Researcher: The target is a BON domain protein from Pirellulaceae: MALGNRIPDKTLLKNVQSRLSKKCSSSPKVSGDVRSGEVTLNGTIKNEVERKQILRAVSSVEGISRVIDRIKVEVRPKTA

The starting binder is a nanobody: QWQLVESGGGLVQAGGSLRLSCTASGRVSNVYAVGWYRQTAGNEREWVAFIDKDGDTDYADSVKGRFTISRDNAKNTVYLQMNSLKPEDTAVYYCARILEADDSNTLEKYWGQGTPVTVSS

The predicted pose of the binder on its target:
């Protein structure tokens, strides 16, 4: 268990998940993984507007120093 | 090289206004966004406002309608106009610059030194 001045990764993960739930509830297939203050975002979104909202929300979380974006845009099938 | 310098903090009475400035000195880089944060004694730093490279803005609920973030690219400066200040707004205010890394998939956050704001009742 690391001791020091930085926020533990487990706490950062909880905060990232909370921020995604609160600010990005329309993007339920996106998750973050936290290591050493760095978040890697995975999953899928429906459109690029969602990416902007997610990046903004996650980068604002205190203690996060880097955000790595691995989100994919879903290929939208014909709905009709 | 670049450094972030915050200024404009000080003492103000409740209901008053202050304008904070965040100026990047040195070379302009791949700036994705600039954010303002604040920290009170014994608490974690909290996000306040955000302006991205497209000029789109967002605010914490506690400051919506009272604070306005803006940018002057010619001066390499981002402002936080704080109106209708309350004693609860007392904090050290920090500017953070968020940069795009060369791989285009990574954002990196860099902090300024902070500027104290005190709102008296």
């Amino acid at each position: 268990m690391a001791l020091g001045n930085r926020i533990p990764d487990k706490t950062l993960l909880k905060n990232v998940q909370s921020r995604l739930s609160k600010k990005c509830s329309s993007s339920p297939k996106v998750s973050g993984d936290v290591r050493s203050g760095e978040v890697t975002l995975n999953g899928t979104i429906k459109n690029e507007v969602e990416r902007k909202q997610i990046l903004r929300a996650v980068s604002s979380v205190e203690g996060i120093s880097r955000v790595i974006d691995r989100i994919k845009v879903e290929v939208r099938p014909k709905t009709a | 090289q670049w450094q972030l310098v915050e200024s404009g903090g000080g003492l103000v009475q409740a209901g008053g206004s202050l304008r904070l400035s965040c100026t990047a000195s040195g070379r302009v880089s791949n700036v994705y966004a600039v954010g303002w944060y604040r920290q009170t004694a014994g608490n974690e730093r909290e996000w306040v406002a955000f302006i991205d490279k497209d000029g789109d803005t967002d605010y914490a609920d506690s400051v919506k309608g009272r604070f306005t973030i803006s940018r002057d690219n010619a001066k390499n400066t981002v402002y936080l106009q704080m109106n209708s200040l309350k004693p609860e707004d007392t904090a050290v205010y920090y500017c953070a610059r968020i940069l795009e890394a060369d791989d285009s998939n990574t954002l990196e956050k860099y902090w300024g030194q902070g500027t104290p704001v005190t709102v008296s009742s």

How does it sit?

Modeller: Every structure and binding effect here is computed, not measured. Numbering is sequential along each chain, not an antibody scheme. The binder's CDR3 loop pairs backbone to backbone with a target strand and the adjoining loop: Asn105, Leu107 and Lys109 bond to target Asp69, Val67 and Ser65. Along a target helix, the CDR2 aspartates meet target Lys52 and Arg56, while framework residues Tyr37 and Trp47 rest against target Ser60. Each variant is compared with the template, the best design so far.

Researcher: What does changing binder glutamate 108 to glutamine do?

Modeller: It is predicted to impair binding. Glu108 forms a salt bridge with target Arg66, which neutral glutamine cannot do, and the variant has no reliable placement. The charge may matter in this template.

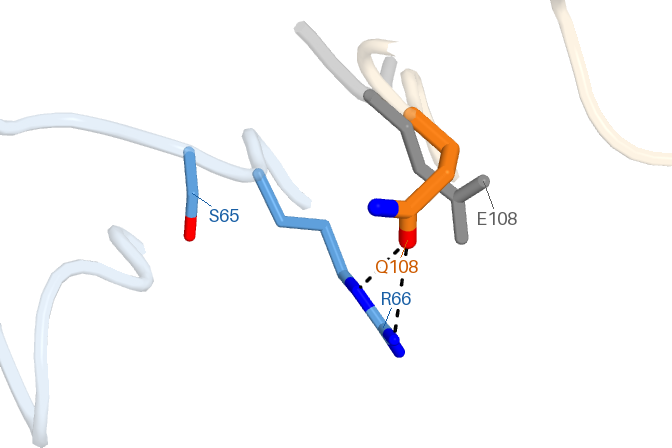
Glutamate 108 to glutamine near target Ser65 and Arg66, with the old side chain gray, the new one orange and target residues blue. Here and below, any dashes link polar atoms that lie close in one sampled model; the text follows the consensus of the predictions, so the two can differ.

Researcher: What about tyrosine 32 to leucine, aspartate 58 to glutamine, asparagine 105 to lysine and lysine 109 to glutamine?

Modeller: That variant scores far below the template. Binder Tyr32 and Asp58 only graze the helix, whereas Asn105 and Lys109 hold the ends of the backbone pairing. The new arrangement is uncertain, and no single change can be blamed.

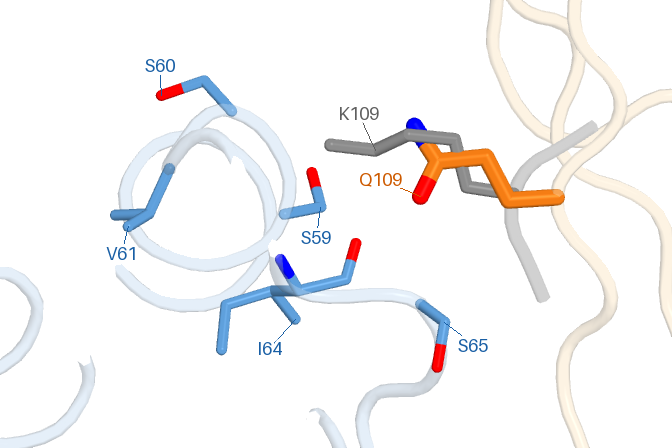
Lysine 109 to glutamine, overlaid on the template's pose near target Ser59, Val61 and Ser65.

Researcher: And lysine 109 to isoleucine alone?

Modeller: Predicted binding is about unchanged, so the template stays. Lysine's hydrogen bonds to the backbone of target Ser59 and Val61 give way to packing against Ser59, perhaps an even trade. The backbone bond to target Ser65 survives.

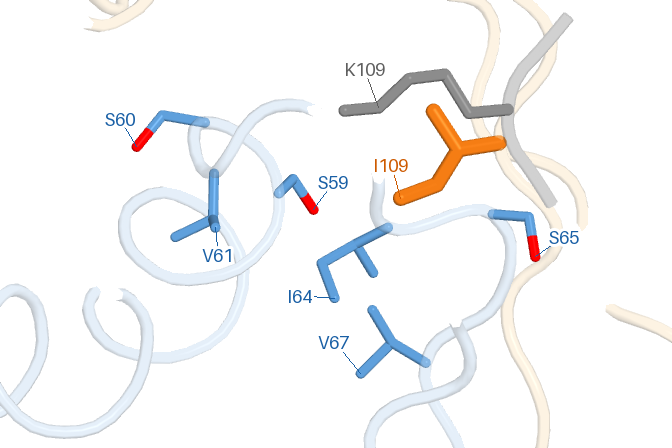
Lysine 109 to isoleucine beside target Ser59, Val61 and Ser65.

Researcher: Leucine 107 to lysine?

Modeller: This is predicted to impair binding severely. Leu107 lies against target Leu55 and pairs with target Val67. The variant cannot be placed with confidence, plausibly because a charge suits that hydrophobic spot poorly.

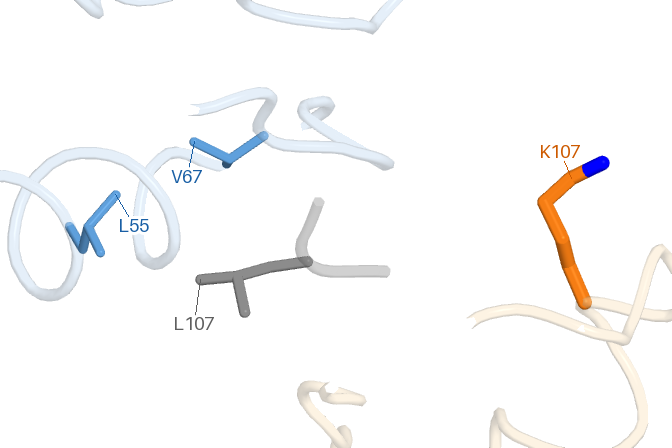
Leucine 107 to lysine, overlaid on the template's pose near target Leu55 and Val67.

Researcher: Tyrosine 32 to valine, aspartate 52 to glycine, threonine 106 to valine and glutamate 108 to glutamine?

Modeller: Together they score far below the template. They remove Asp52's salt bridges to target Lys52 and Arg56, and Glu108's to target Arg66. Those losses may contribute, but no dependable pose shows what replaces them.

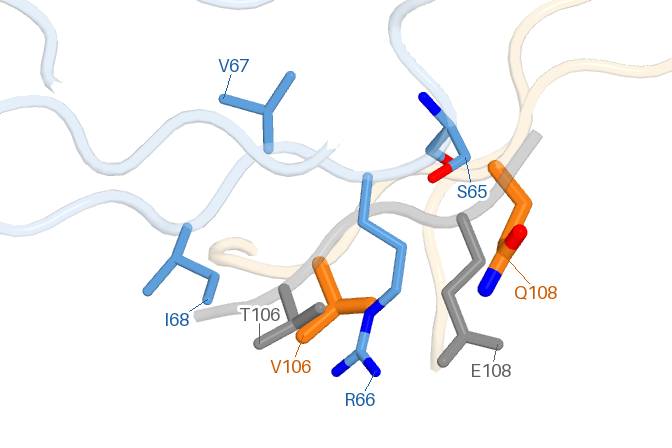
Glutamate 108 to glutamine and threonine 106 to valine along target Ser65 to Ile68.

Researcher: Aspartate 52 to tryptophan, again with threonine 106 to valine and glutamate 108 to glutamine?

Modeller: This is predicted to improve binding and becomes the template. Trp52 trades salt bridges for packing against target Arg56, which gains a salt bridge from binder Asp56 and loses contact with binder Phe50. Val106 leans on target Arg66, which threonine only brushed. Gln108 also lies against that arginine and bonds to target Ser65's backbone.

Arginine's flat head and long stem suit aromatic and aliphatic neighbours, so packing may offset the lost charges. No change is isolated, but Gln108, unfavorable alone, is tolerated in this company.

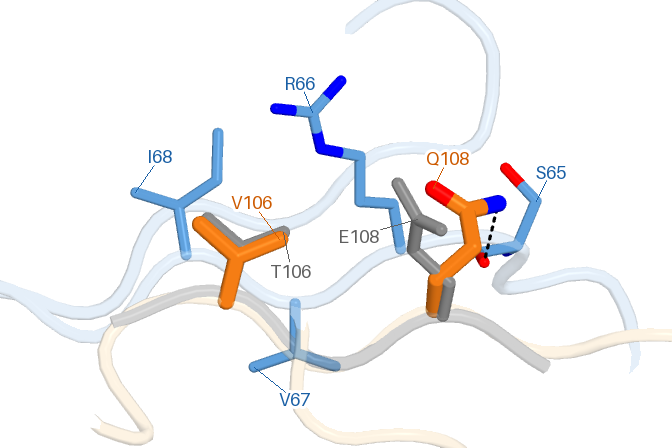
Glutamate 108 to glutamine and threonine 106 to valine along target Ser65 to Ile68.

Researcher: Tyrosine 32 to methionine, tryptophan 52 to glutamine, leucine 107 to tryptophan and lysine 109 to histidine?

Modeller: These are predicted to impair binding greatly. The ring against target Arg56 disappears, and two residues in the backbone pairing change shape. Crowding near target Leu55 is possible, though the pose is too uncertain to tell.

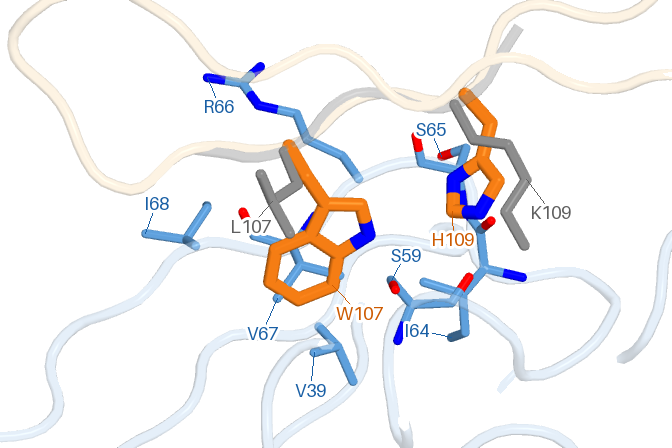
Leucine 107 to tryptophan and lysine 109 to histidine, overlaid on the template's pose near target Ser65 and Val67.

Researcher: Tryptophan 52 to isoleucine, leucine 107 to tyrosine and glutamine 108 to asparagine?

Modeller: The variant scores below the template. Ile52 contacts target Lys52 instead of Arg56, and binder Asp56 loses its salt bridge. Tyr107 keeps leucine's contacts. The shorter Asn108 hydrogen-bonds to target Arg66 but gives up glutamine's packing and its bond to target Ser65. New packing by binder Tyr32 and Phe50 apparently does not compensate.

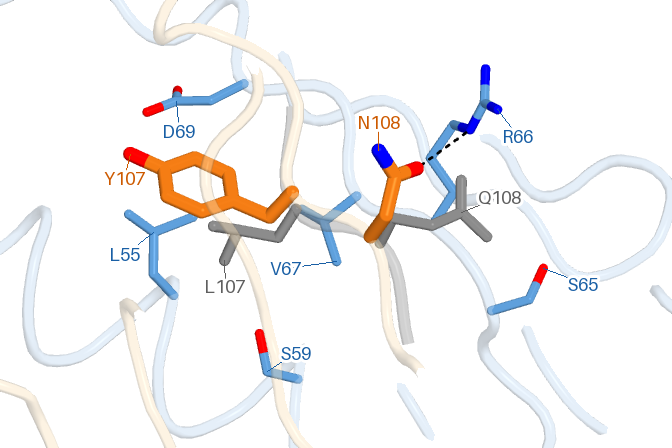
Leucine 107 to tyrosine and glutamine 108 to asparagine near target Leu55, Ser65 and Arg66.

Researcher: Tyrosine 32 to glycine, aspartate 56 to asparagine and isoleucine 98 to threonine?

Modeller: They score far below the template, without a trustworthy pose. Asparagine cannot keep Asp56's salt bridge to target Arg56, and threonine offers less surface than Ile98 against target Ser59. Glycine may also loosen the CDR1 loop.

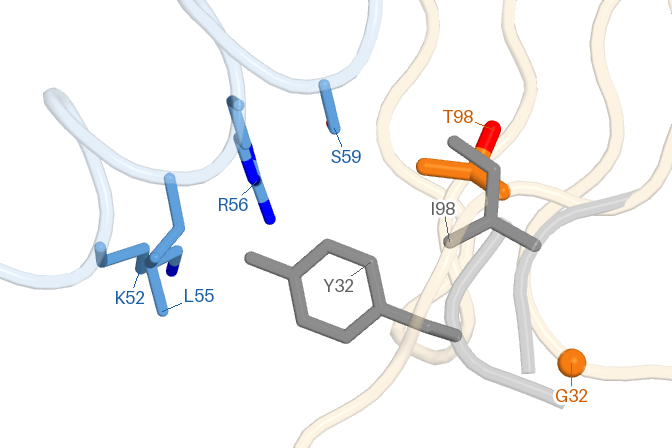
Isoleucine 98 to threonine and tyrosine 32 to glycine, overlaid on the template's pose near target Leu55, Arg56 and Ser59.

Researcher: Aspartate 56 to glutamine, isoleucine 98 to phenylalanine, glutamate 100 to lysine and leucine 107 to isoleucine?

Modeller: This scores above the template and replaces it. Gln56 exchanges the salt bridge with target Arg56 for a hydrogen bond to target Lys52. Phe98 still meets target Ser59, Ile107 keeps leucine's contacts, and position 100 has no lasting contact either way.

The pose shifts: binder Tyr32 and Tyr37 settle against target Leu55 and Ser59, and binder Glu44 forms a salt bridge with target Arg19. Binder Val106 leaves target Arg66, and Tyr37 loses a bond to target Ser60. The gain may come from this overall reseating.

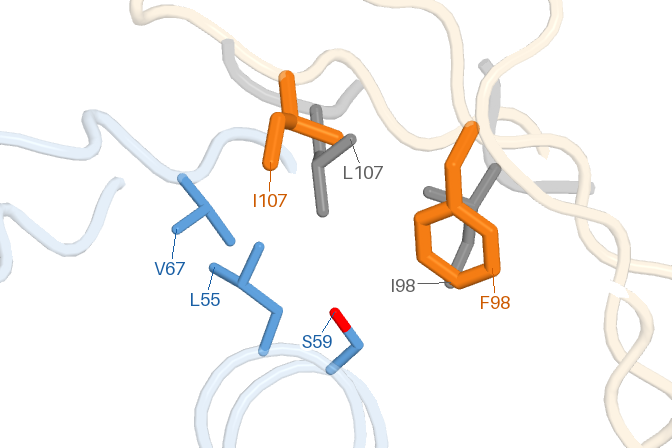
Leucine 107 to isoleucine and isoleucine 98 to phenylalanine near target Leu55, Ser59 and Val67.

Researcher: Tyrosine 32 to phenylalanine, phenylalanine 50 to tyrosine, aspartate 58 to leucine and isoleucine 107 to valine?

Modeller: The set is predicted to impair binding sharply, and its placement is unclear. In the template, Tyr32 and Ile107 touch target Leu55, while Phe50 and Asp58 touch target Arg56. Losing Asp58's salt bridge is one suspect, but the subtler changes could also matter.

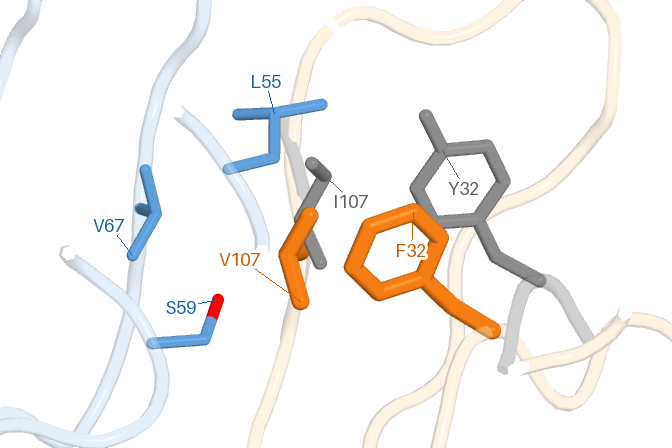
Isoleucine 107 to valine and tyrosine 32 to phenylalanine near target Leu55, Ser59 and Val67.

Researcher: Tryptophan 52 to lysine, isoleucine 107 to tyrosine and lysine 109 to tyrosine?

Modeller: That scores far below the template. The new lysine loses tryptophan's packing against target Lys52 and Arg56, perhaps repelled by their charges, and binder Asp54 and Gln56 let go of target Lys52. Tyr107 preserves its position's contacts, but Tyr109 rests on target Ser59 and Val67 without lysine's hydrogen bonds, including the backbone pairing.

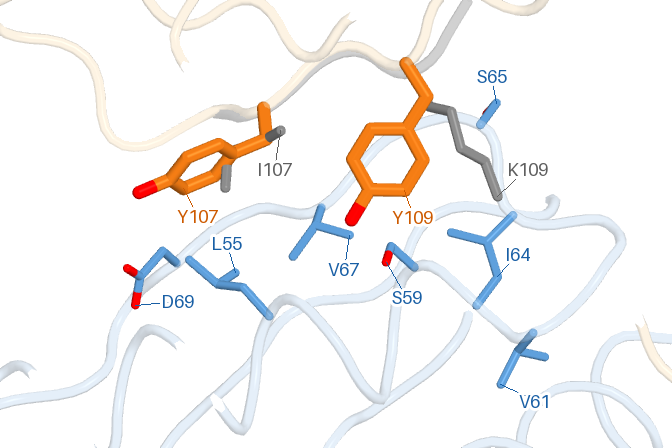
Lysine 109 to tyrosine and isoleucine 107 to tyrosine near target Leu55, Ser59, Ser65 and Val67.

Researcher: Glutamine 56 to tyrosine, phenylalanine 98 to serine, asparagine 105 to glycine and lysine 109 to glutamate?

Modeller: These are predicted to impair binding heavily, with no convincing pose. Side chains that meet target Lys52, Ser59 and Asp69 are replaced together, and glutamate cannot donate Lys109's hydrogen bonds to the target backbone.

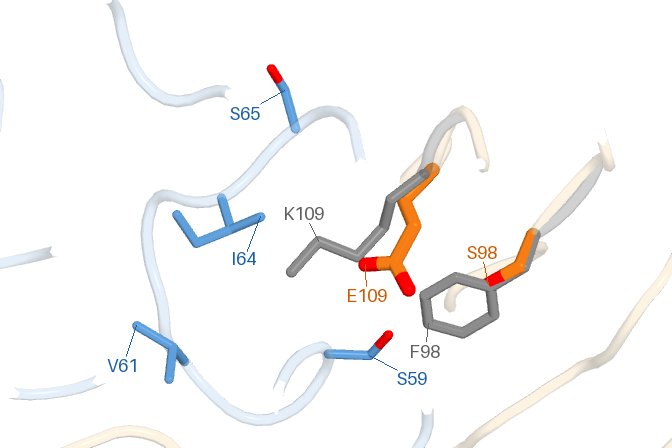
Lysine 109 to glutamate and phenylalanine 98 to serine, overlaid on the template's pose near target Ser59 and Ser65.

Researcher: Asparagine 105 to valine by itself?

Modeller: It scores far below the template. Valine keeps the backbone pairing and packing with target Asp69, but loses the side-chain hydrogen bond to that residue's backbone. This suggests that asparagine's amide helps fasten this end of the strand.

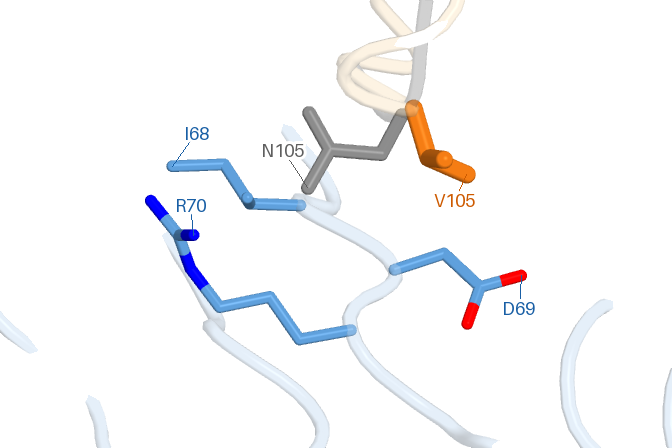
Asparagine 105 to valine beside target Ile68, Asp69 and Arg70.

Researcher: Tryptophan 52 to phenylalanine, phenylalanine 98 to tryptophan, asparagine 105 to histidine and isoleucine 107 to histidine?

Modeller: This variant is predicted to impair binding greatly. Trp98 reaches further, to target Ile64 through Val67, and His107 keeps isoleucine's contacts. However, Phe52 loses target Lys52, His105 lacks the extra bond to target Asp69, and binder Glu44's salt bridge goes. Wider contact at one position need not help the whole.

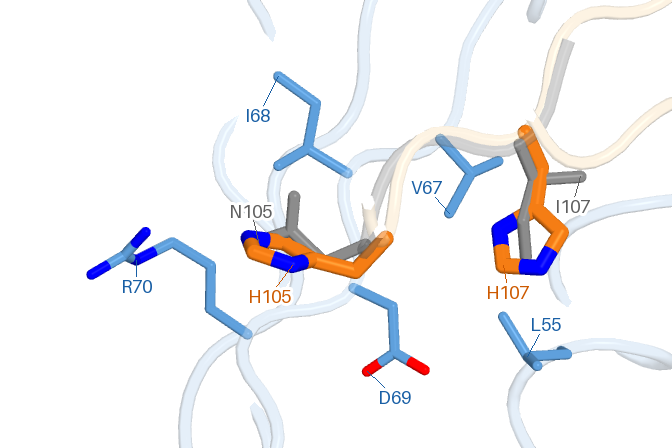
Asparagine 105 to histidine and isoleucine 107 to histidine near target Leu55, Val67 and Asp69.

Researcher: Tyrosine 32 to phenylalanine, aspartate 54 to tryptophan and asparagine 105 to glutamate?

Modeller: The combination scores far below the template. Phe32 still touches target Leu55, but Trp54 offers nothing steady in place of the salt bridge to target Lys52. Glu105 gains a salt bridge with target Arg70 while losing asparagine's side-chain bond and packing with target Asp69.

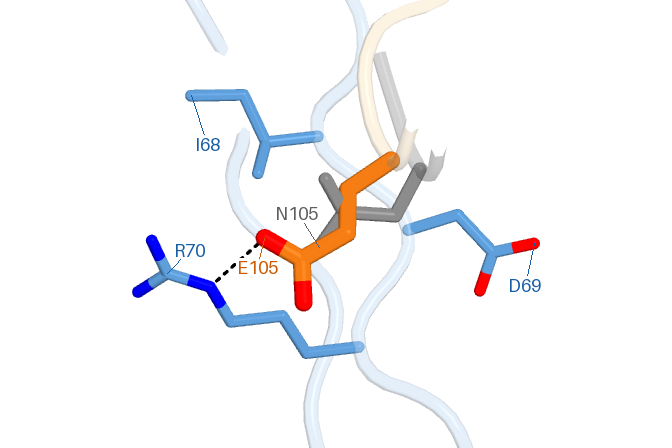
Asparagine 105 to glutamate beside target Ile68, Asp69 and Arg70.

Researcher: Phenylalanine 50 to methionine, aspartate 54 to threonine and phenylalanine 98 to serine?

Modeller: They are predicted to impair binding. Met50 meets target Ser60 instead of Arg56, Thr54 loses the salt bridge to target Lys52, and Ser98 no longer holds target Ser59. Thinner coverage of the helix is a likely cause.

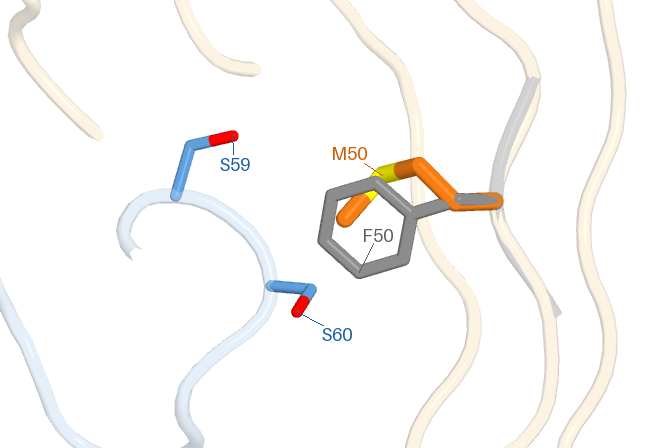
Phenylalanine 50 to methionine near target Ser59 and Ser60, with the template overlaid on the new pose.

Researcher: What does lysine 109 to isoleucine do in this template?

Modeller: It is predicted to improve binding greatly, and is carried forward. Ile109 keeps the backbone bond and packing with target Ser65, dropping lysine's bonds to target Ser59, Val61 and Ile64. Elsewhere, binder Tyr37 bonds to target Arg56's backbone, Trp52 reaches target Leu55 and Glu44 lies against target Arg19, although Asp54 loses its salt bridge.

The same change is neutral in the starting design, so the benefit seems to depend on its surroundings. The local contacts alone do not explain it.

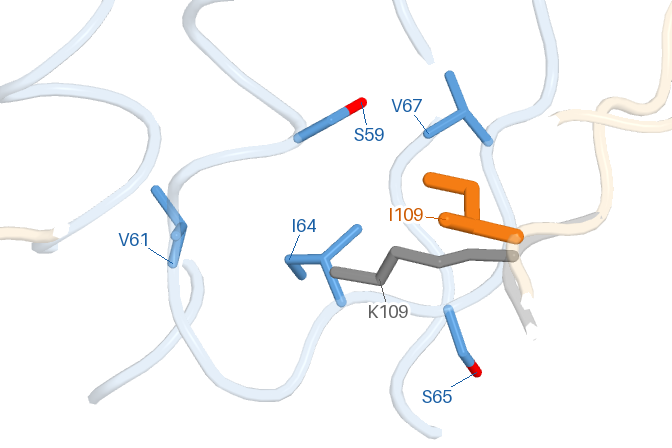
Lysine 109 to isoleucine beside target Ser59, Val61, Ile64 and Ser65.

Researcher: Phenylalanine 98 to threonine?

Modeller: It scores below the template. Phe98 covers target Leu55 and Ser59, while threonine holds neither. Binder Trp52 also leaves target Leu55, and Trp111 loses its bond to target Ile64. Asp54's salt bridge returns and some packing appears elsewhere, but apparently too little to replace the ring.

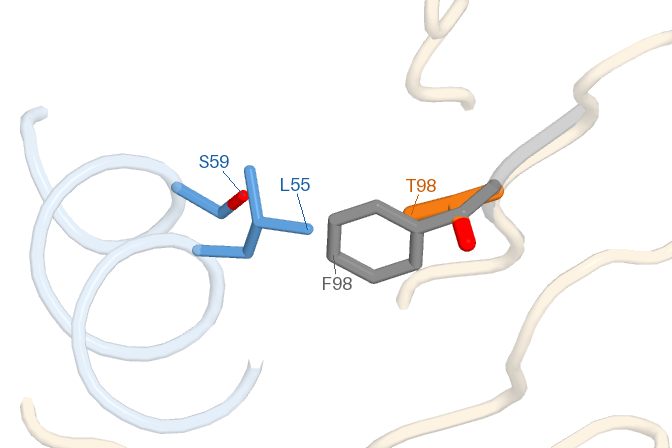
Phenylalanine 98 to threonine beside target Leu55 and Ser59.

Researcher: Which design comes out best?

Modeller: The one carrying Trp52, Gln56, Phe98, Lys100, Val106, Ile107, Gln108 and Ile109. It scores far above the start, with a confidently predicted interface: QWQLVESGGGLVQAGGSLRLSCTASGRVSNVYAVGWYRQTAGNEREWVAFIWKDGQTDYADSVKGRFTISRDNAKNTVYLQMNSLKPEDTAVYYCARFLKADDSNVIQIYWGQGTPVTVSS

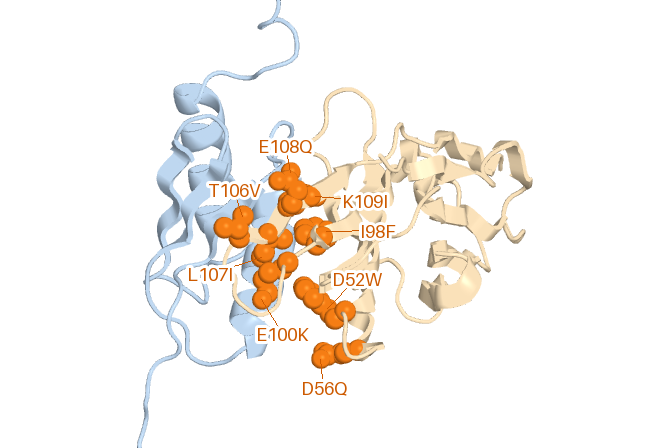
The final complex, with the target pale blue, the binder pale orange and side chains that differ from the start as orange spheres.

Researcher: What does this target want from a binder?

Modeller: The predictions favor a CDR3 whose positions 105, 107 and 109 pair with the backbone of target Asp69, Val67 and Ser65. They prefer asparagine at 105 for its apparent extra anchoring, leucine or isoleucine at 107 and, given the other changes, isoleucine at 109. Binder Val106 and Gln108 sit against target Arg66.

Over the helix, they favor aromatic side chains at binder positions 32, 50, 52 and 98, with Gln56 and Asp58 as polar partners for target Lys52 and Arg56. Framework Glu44 and Glu46 complement target Arg19, Lys22 and Lys23. Many of these preferences rest on grouped changes or contacts alone. The clearest things to avoid are lysine at binder position 107, valine at 105 and a small polar residue such as threonine at 98.